# Fitting an antibody to a charged surface on an AsnC/Lrp protein

How does an antibody grip a surface where acids and bases lie side by side around a tryptophan? A charge that suits one neighbour may repel the next, and every polar group that gets buried needs a partner to replace the water it loses. That is the problem posed by our target, a bacterial transcription regulator containing an AsnC/Lrp ligand binding domain. All the structures and outcomes here are computed, and none has been checked by experiment.

The target, possibly one domain of the full protein: MATLPDKKQDFQWGVWVWIKWKPGAPEGAWNHWKSLSEVKQAWSTSGQWDCALWVDVQDPEAVEQFVWKEIRSNSWVEKTDTNWAKKWW

The starting antibody Fv: VH: QVQLQQSGTELMRPGASVKISCKAFGYTFTKYGINWMKQRPGQGLDWIGYINVDREYETNNRKFKGKATLTVDRSSSTAYMELSSLTSEDSAVYYCAREYYKYFALDYWGQGTLVTVSA VL: DIVLTQSPTYLAVSLGQRATISCRASESLLNDGYIYMHWYQQKPGQPPKLLIYRVSKLNSGIPARFSGSGSRTDFTLTINPVETDDVATYYCQQMTYMPITFGSGTKLEIK

Predicted starting complex, target first:
Amino acid sequence: MATLPDKKQDFQWGVWVWIKWKPGAPEGAWNHWKSLSEVKQAWSTSGQWDCALWVDVQDPEAVEQFVWKEIRSNSWVEKTDTNWAKKWW
Amino acid sequence: QVQLQQSGTELMRPGASVKISCKAFGYTFTKYGINWMKQRPGQGLDWIGYINVDREYETNNRKFKGKATLTVDRSSSTAYMELSSLTSEDSAVYYCAREYYKYFALDYWGQGTLVTVSA
Amino acid sequence: DIVLTQSPTYLAVSLGQRATISCRASESLLNDGYIYMHWYQQKPGQPPKLLIYRVSKLNSGIPARFSGSGSRTDFTLTINPVETDDVATYYCQQMTYMPITFGSGTKLEIK
């Protein structure tokens, strides 16, 4: 009988920021975001969004400030959607 | 108290460059962004660009790409805008304004810098 | 780019009356749960002054006779009652989308 894992990894809540680019956005449009320590992961996505960032900011007011100051200040960003999320496993 | 003090009037020739300063007083310079606006006589406001003072990251309106360059000197709490290859179309009053990070409005503005480009 | 259309361009109001200034955006300014639409007052020879932020919030030091309302594309600045100190040009401005854009302005005069 396989034993169940003795413990589950406890994941913190974090934030996905989903981003849609304006038409014609250059490939390097996201370069500034690479320098931001709050951005822990960056993914290209398919569907209605073009990319997603995993952002390590825990305070809701700080999330708004980060998204608007650092993400949406990029002139190629058309729109965003910000979601709190926690890994299951 | 919060104040943005801009450099004085500039009388310029076509083809020259000018650098306008915006010195900040009365607040923590790196916590707020700086925006720059252009206003021609009798006309509305055009947004030139924004600089994230903490990151020293510039975002320009595409209308001003190649025309305006935004920088900061954090040690002197001063933002700069350089206008290049001046023409008569660049004659205007230029404003810097502080962007308040809690609601992203331009809550304090400099007094304005008149730039006149003559033939 | 978001176009902000203000009406009227010129407004003449008697002292003590209500002034109503409209700002219409070319598309909804609601994104990611927020609307960053603001109102500014500009008197000749002066920089603009922030009156109302985020549609309806009164900026510190601004008299309560100024108010803002609206949603999505249609926004209103109301001045009631109008006083002589209110002679100025009024601008709406949005920061929800880049590039930041301003309305064309409404000049308020006392008749």

Antibody residues carry HC for the heavy chain or LC for the light chain, and residues without a prefix belong to the target. Numbering is sequential along each chain and follows no antibody scheme.

At the start, CDR-H2 faces target His32, Glu38 and Glu70, while CDR-H3 lies against the helix bearing Gln65, Trp68 and Lys69. The light chain reaches Glu64, Arg72 and the strand from Glu78 to Thr82. We compare each trial with the best design so far, which we call the reference.

## LC D32T

We begin with LC D32T, and predicted affinity falls sharply. In the reference, this CDR-L1 aspartate hydrogen bonds to target Thr80 and Thr82, including the backbone of Thr82, despite sitting near the like charge of Asp81. With threonine, the complex cannot be modelled reliably. Perhaps the carboxylate's hydrogen bonds are worth more than the repulsion costs.

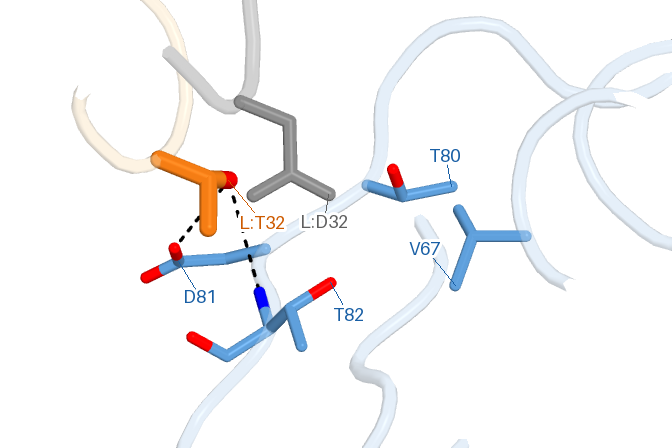
LC D32T, with the old side chain in gray, the new one in orange, and target Val67, Thr80, Asp81 and Thr82 in blue. Here and below, any dashes link polar atoms that lie close in one sampled model; the description keeps to bonds found in a majority of the models.

## HC F104Y

HC F104Y brings a large fall in predicted affinity. The CDR-H3 phenylalanine rests against target Gln65, Trp68 and Lys69. Tyrosine adds only a hydroxyl, yet no trustworthy arrangement of the complex emerges. We might infer that the hydroxyl lacks either room or a partner.

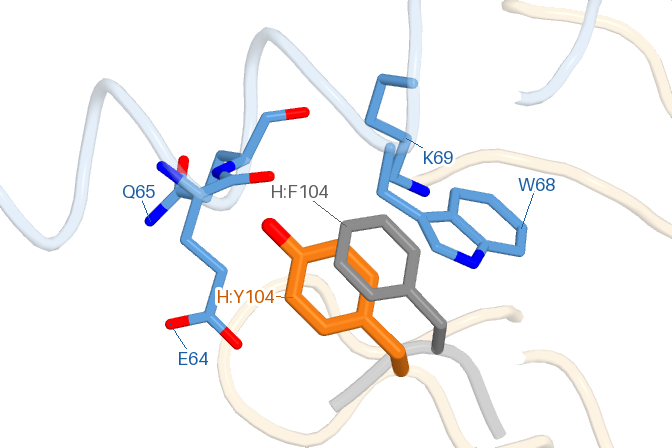
HC F104Y beside target Glu64, Gln65, Trp68 and Lys69.

## HC D54E

With HC D54E, predicted affinity rises. The CDR-H2 aspartate only grazes target Lys69, whereas glutamate, a methylene longer, forms a salt bridge with it. Elsewhere, HC Lys102 gains a salt bridge to target Glu61. These gains apparently outweigh bringing an acid close to Glu70, and this design becomes the reference.

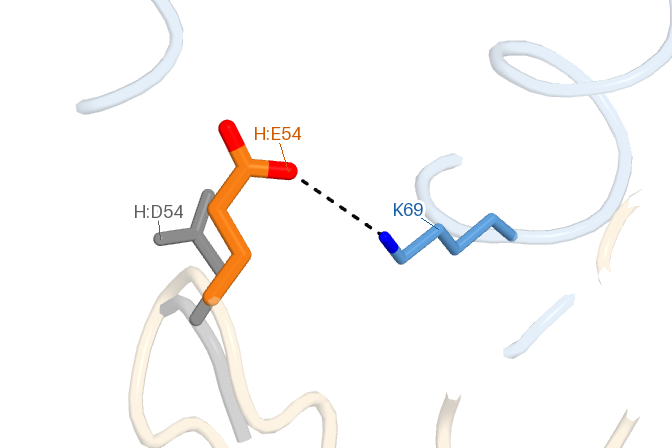
HC D54E and target Lys69.

## HC N52R

Next is HC N52R, for which predicted affinity falls. The asparagine, also in CDR-H2, hydrogen bonds to target Glu70. Arginine makes a salt bridge there and bonds to the backbone of Lys69, which sounds attractive. But it also puts a positive charge beside that lysine, and HC Glu54 loses its bridge to it. The new pairing seems to cost more than it brings, so we keep asparagine.

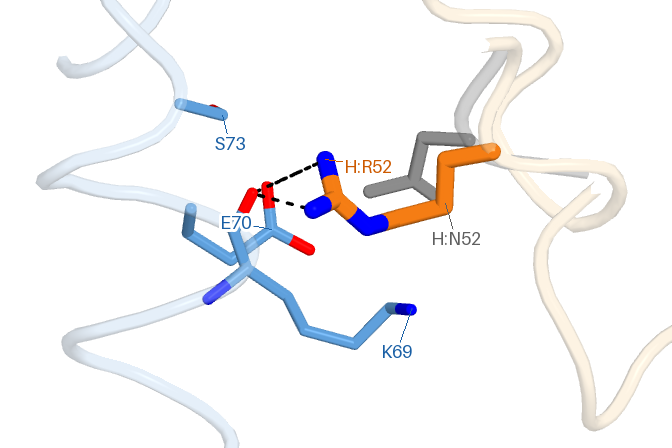
HC N52R near target Lys69, Glu70 and Ser73.

## HC F104L

Under HC F104L, predicted affinity falls steeply. Leucine replaces the ring that lies against target Gln65, Trp68 and Lys69, and the antibody's placement becomes too uncertain to read new contacts. Being hydrophobic is evidently not enough here, and shape may matter too.

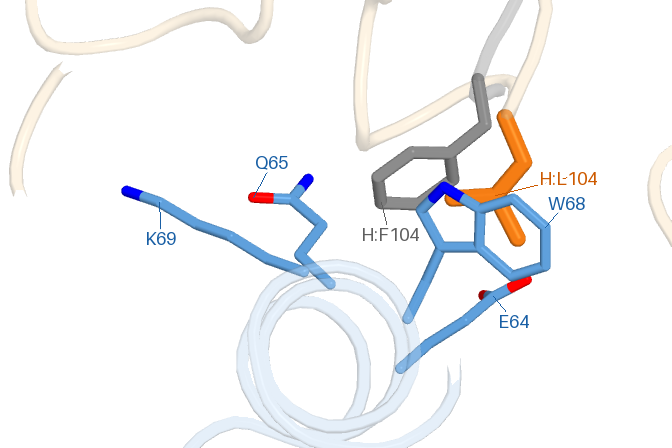
HC F104L with target Glu64, Gln65, Trp68 and Lys69.

## LC N31W

LC N31W sends predicted affinity far down. This CDR-L1 asparagine nestles against target Arg72 and Lys79, hydrogen bonding to Arg72 and the backbone of Thr80. The tryptophan variant yields no dependable model. A bulky indole probably cannot reproduce those close polar contacts.

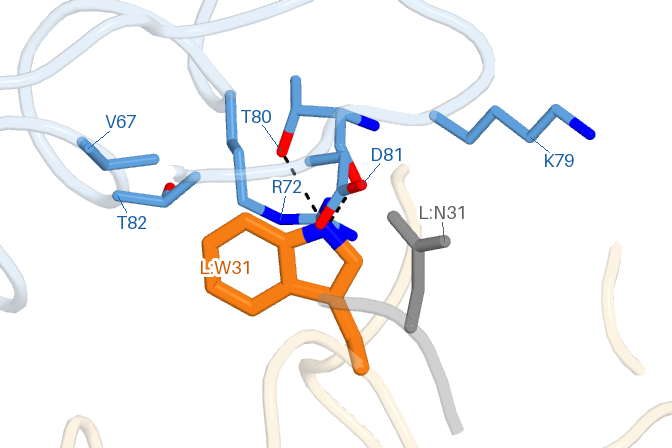
LC N31W among target residues including Arg72, Lys79 and Thr80.

## LC Y36R

For LC Y36R, the result is a large fall in predicted affinity. The CDR-L1 tyrosine does two jobs, hydrogen bonding to target Glu64 and packing against Trp68. Arginine could in principle pair with the glutamate, but no credible bound structure appears. The position may need a ring and a polar tip together.

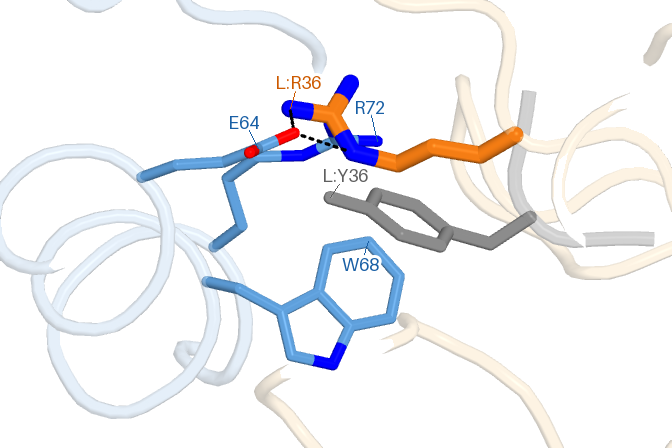
LC Y36R alongside target Glu64, Trp68 and Arg72.

## LC Y34H

In the same loop, LC Y34H raises predicted affinity. Tyrosine simply leans on target Glu64 and Trp68. Histidine keeps both contacts and adds a hydrogen bond to Glu64, the likely source of the gain. That gain comes even though HC Lys102 loses its bridge to target Glu61 and LC Met98 lets go of target Ser75. We carry the histidine forward.

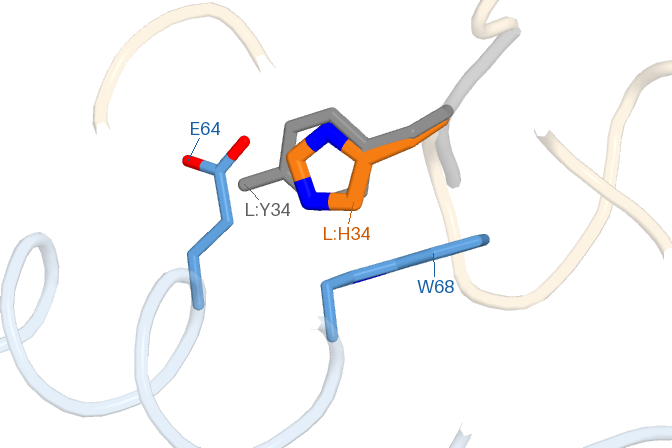
LC Y34H next to target Glu64 and Trp68.

## HC F104I

Now HC F104I: predicted affinity rises, giving us a new reference. By this stage the phenylalanine contacts only target Trp68, while isoleucine touches both Trp68 and Glu64. Its neighbours adjust as well. HC Tyr50 picks up Trp68 and a hydrogen bond to the Lys69 backbone, and HC Asn52 meets Lys69, while LC His34 and LC Thr96 lose contact with Trp68.

Why should isoleucine help when leucine and tyrosine do not? Its branch lies closer to the backbone, which may let the heavy chain settle better against the helix. The reference has also changed since those trials, however, so shape may not be the whole explanation.

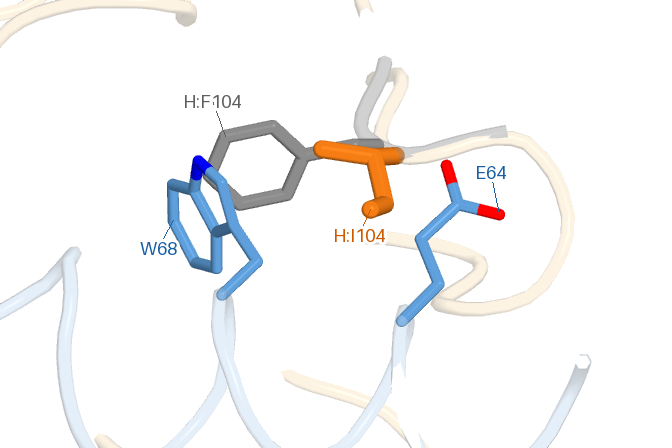
HC F104I with target Glu64 and Trp68.

## HC Y57F

HC Y57F leaves predicted affinity about level. Either ring at this CDR-H2 position lies against target His32, suggesting that the hydroxyl contributes little. The reference keeps its tyrosine.

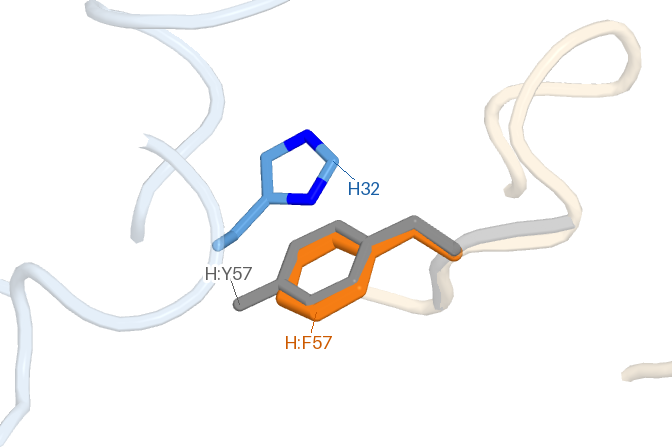
HC Y57F beside target His32.

## LC Y97W

With LC Y97W, predicted affinity falls a long way. The CDR-L3 tyrosine touches target Glu78, and tryptophan extends that contact to Arg72 and Lys79. Meanwhile, LC Asn31 loses its contact with Lys79, and LC Asp32 its hydrogen bond to Thr80. The larger ring appears to gain its ground by disturbing CDR-L1's hold on the strand.

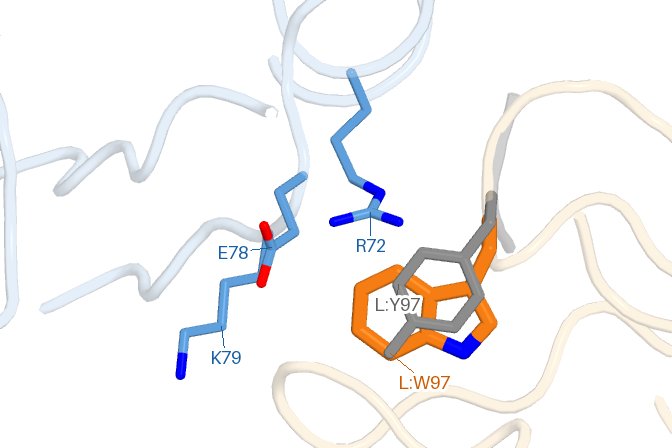
LC Y97W near target Arg72, Glu78 and Lys79.

## HC Y101Q

HC Y101Q lowers predicted affinity. This CDR-H3 tyrosine spans target Gln65, Trp68 and Lys69, whereas glutamine retains only Gln65. HC Tyr50 also loses its hydrogen bond to the Lys69 backbone. A slender, flexible amide seems to cover too little of the helix.

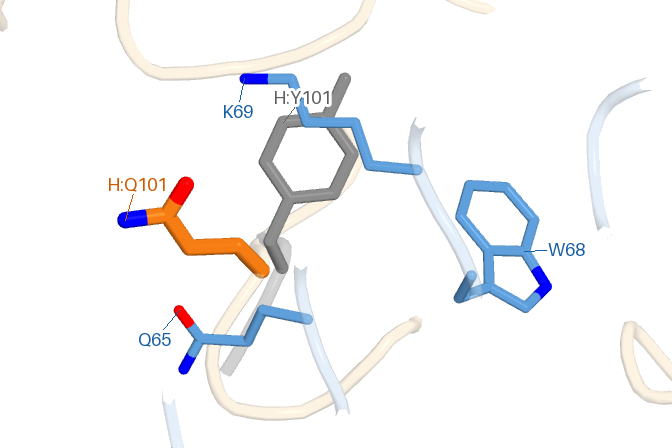
HC Y101Q with target Gln65, Trp68 and Lys69.

## HC Y101L

At the same position, HC Y101L makes predicted affinity fall. Leucine keeps target Gln65 and Lys69 but misses Trp68. The bond from HC Tyr50 disappears again, and HC Lys102 loses touch with target Glu61. Both replacements give up the tryptophan, which suggests that the ring's reach matters, and tyrosine stays.

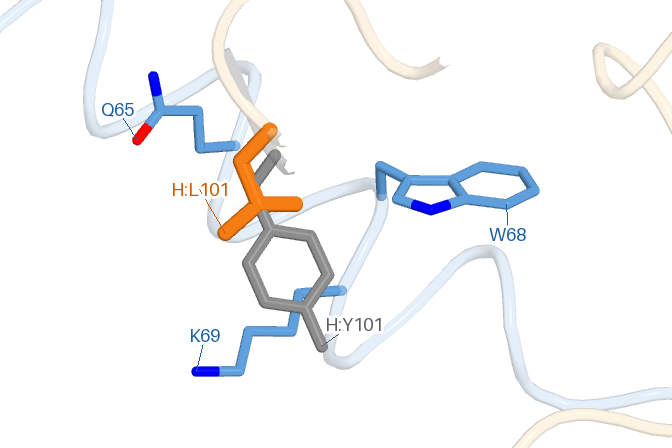
HC Y101L alongside target Gln65, Trp68 and Lys69.

## HC E99I / LC N31D / LC R54K

This trial combines HC E99I / LC N31D / LC R54K, and predicted affinity rises. HC Ile99 contacts target Trp68 just as the glutamate does, but offers a nonpolar surface. LC Asp31 turns a hydrogen bond with target Arg72 into a salt bridge and preserves the bond to the Thr80 backbone. In CDR-L2, LC Lys54 maintains the bridge to target Glu64. Elsewhere, packing is lost between HC Arg55 and Glu70, and between HC Ile104 and Glu64.

The new charge pair and the removal of a charge beside the tryptophan are both plausible benefits, but we cannot separate the edits. All three enter the reference.

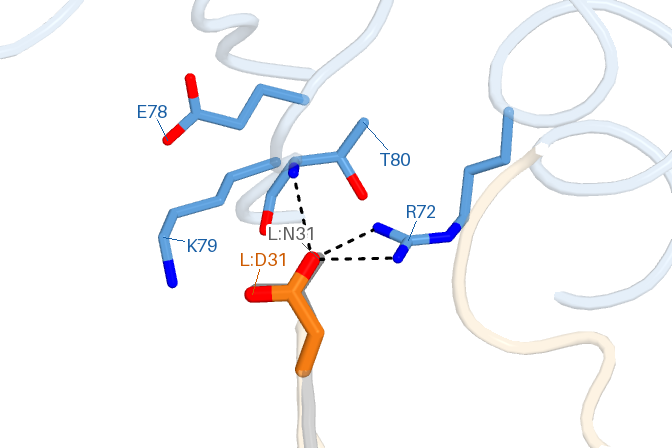
LC N31D near target Arg72, Glu78, Lys79 and Thr80.

## LC Y97H

After LC Y97H, predicted affinity is essentially unchanged. The tyrosine now only brushes target Arg72, Glu78 and Lys79, and histidine just skims the first two. HC Arg55 regains its packing against target Glu70. With so little contact to lose, a smaller ring seems to be tolerated, and the reference stands.

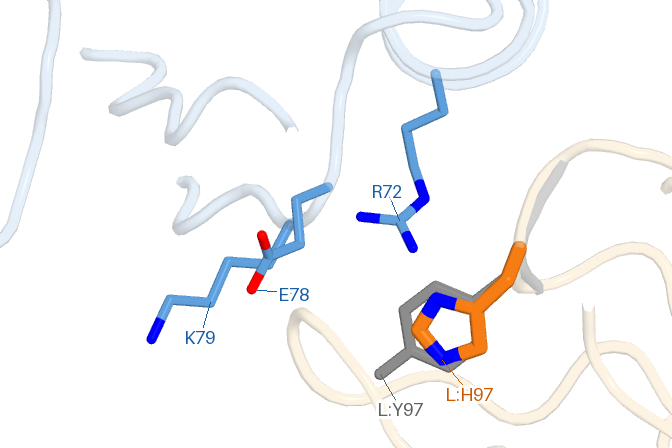
LC Y97H beside target Arg72, Glu78 and Lys79.

## HC I104F / LC K54R / LC M98S

Together, HC I104F / LC K54R / LC M98S bring predicted affinity down. HC Phe104 still touches target Trp68, and LC Arg54 still pairs with Glu64. In CDR-L3, LC Ser98 keeps the hydrogen bond from its backbone to target Lys22 but loses methionine's contact with Ser73. HC Tyr50 and HC Asn52 also give up the Lys69 contacts that accompany HC Ile104. Undoing that isoleucine may therefore contribute, though this trial cannot assign blame. We keep none of these edits.

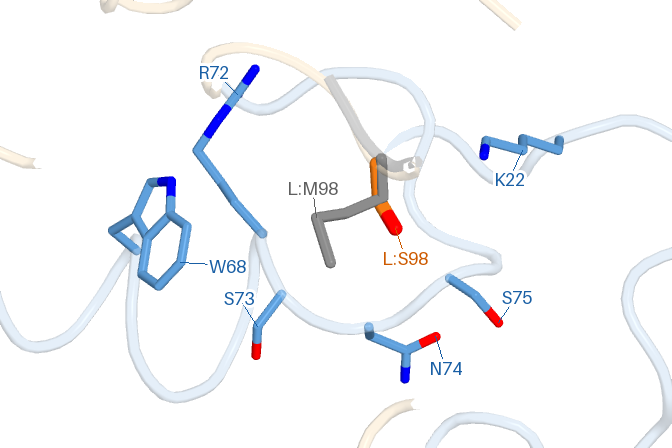
LC M98S among target residues including Lys22, Ser73 and Ser75.

## The resulting design

The best design carries HC D54E/E99I/F104I and LC N31D/Y34H/R54K. Its predicted affinity is far above that of the start, and its interface is modelled with confidence.

Its sequence: VH: QVQLQQSGTELMRPGASVKISCKAFGYTFTKYGINWMKQRPGQGLDWIGYINVEREYETNNRKFKGKATLTVDRSSSTAYMELSSLTSEDSAVYYCARIYYKYIALDYWGQGTLVTVSA VL: DIVLTQSPTYLAVSLGQRATISCRASESLLDDGHIYMHWYQQKPGQPPKLLIYKVSKLNSGIPARFSGSGSRTDFTLTINPVETDDVATYYCQQMTYMPITFGSGTKLEIK

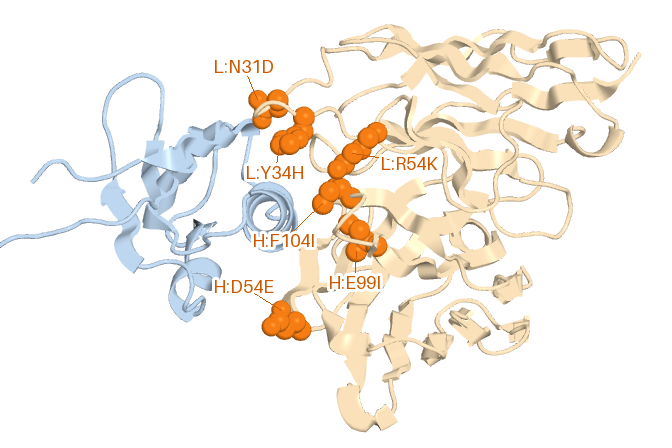
The whole final complex, with the target in pale blue, the antibody in pale orange, and side chains that differ from the start as orange spheres.

So what does this target want? Around Trp68, the predictions favor nonpolar packing of a particular shape: isoleucine at HC 104, with tyrosine rings at HC 101 and LC 36, joined in the model by HC Tyr50 and HC Ile99.

Around that core, they favor polar groups that reach their partners. HC Glu54 pairs with target Lys69, HC Asn52 bonds to Glu70, and the untested HC Arg55 bridges Glu38 and Glu70. LC His34, LC Tyr36 and LC Lys54 converge on target Glu64, while LC Asp31 and LC Asp32 hold Arg72 and the strand. The support for HC Ile99, LC Asp31 and LC Lys54 comes only from combined edits.

The predictions argue against tryptophan at LC 31 or LC 97, arginine at HC 52 or LC 36, and leucine or tyrosine at HC 104. They also discourage giving up the carboxylate of LC Asp32 or the ring of HC Tyr101. On this crowded surface, weigh each modelled contact you gain against what its neighbours lose.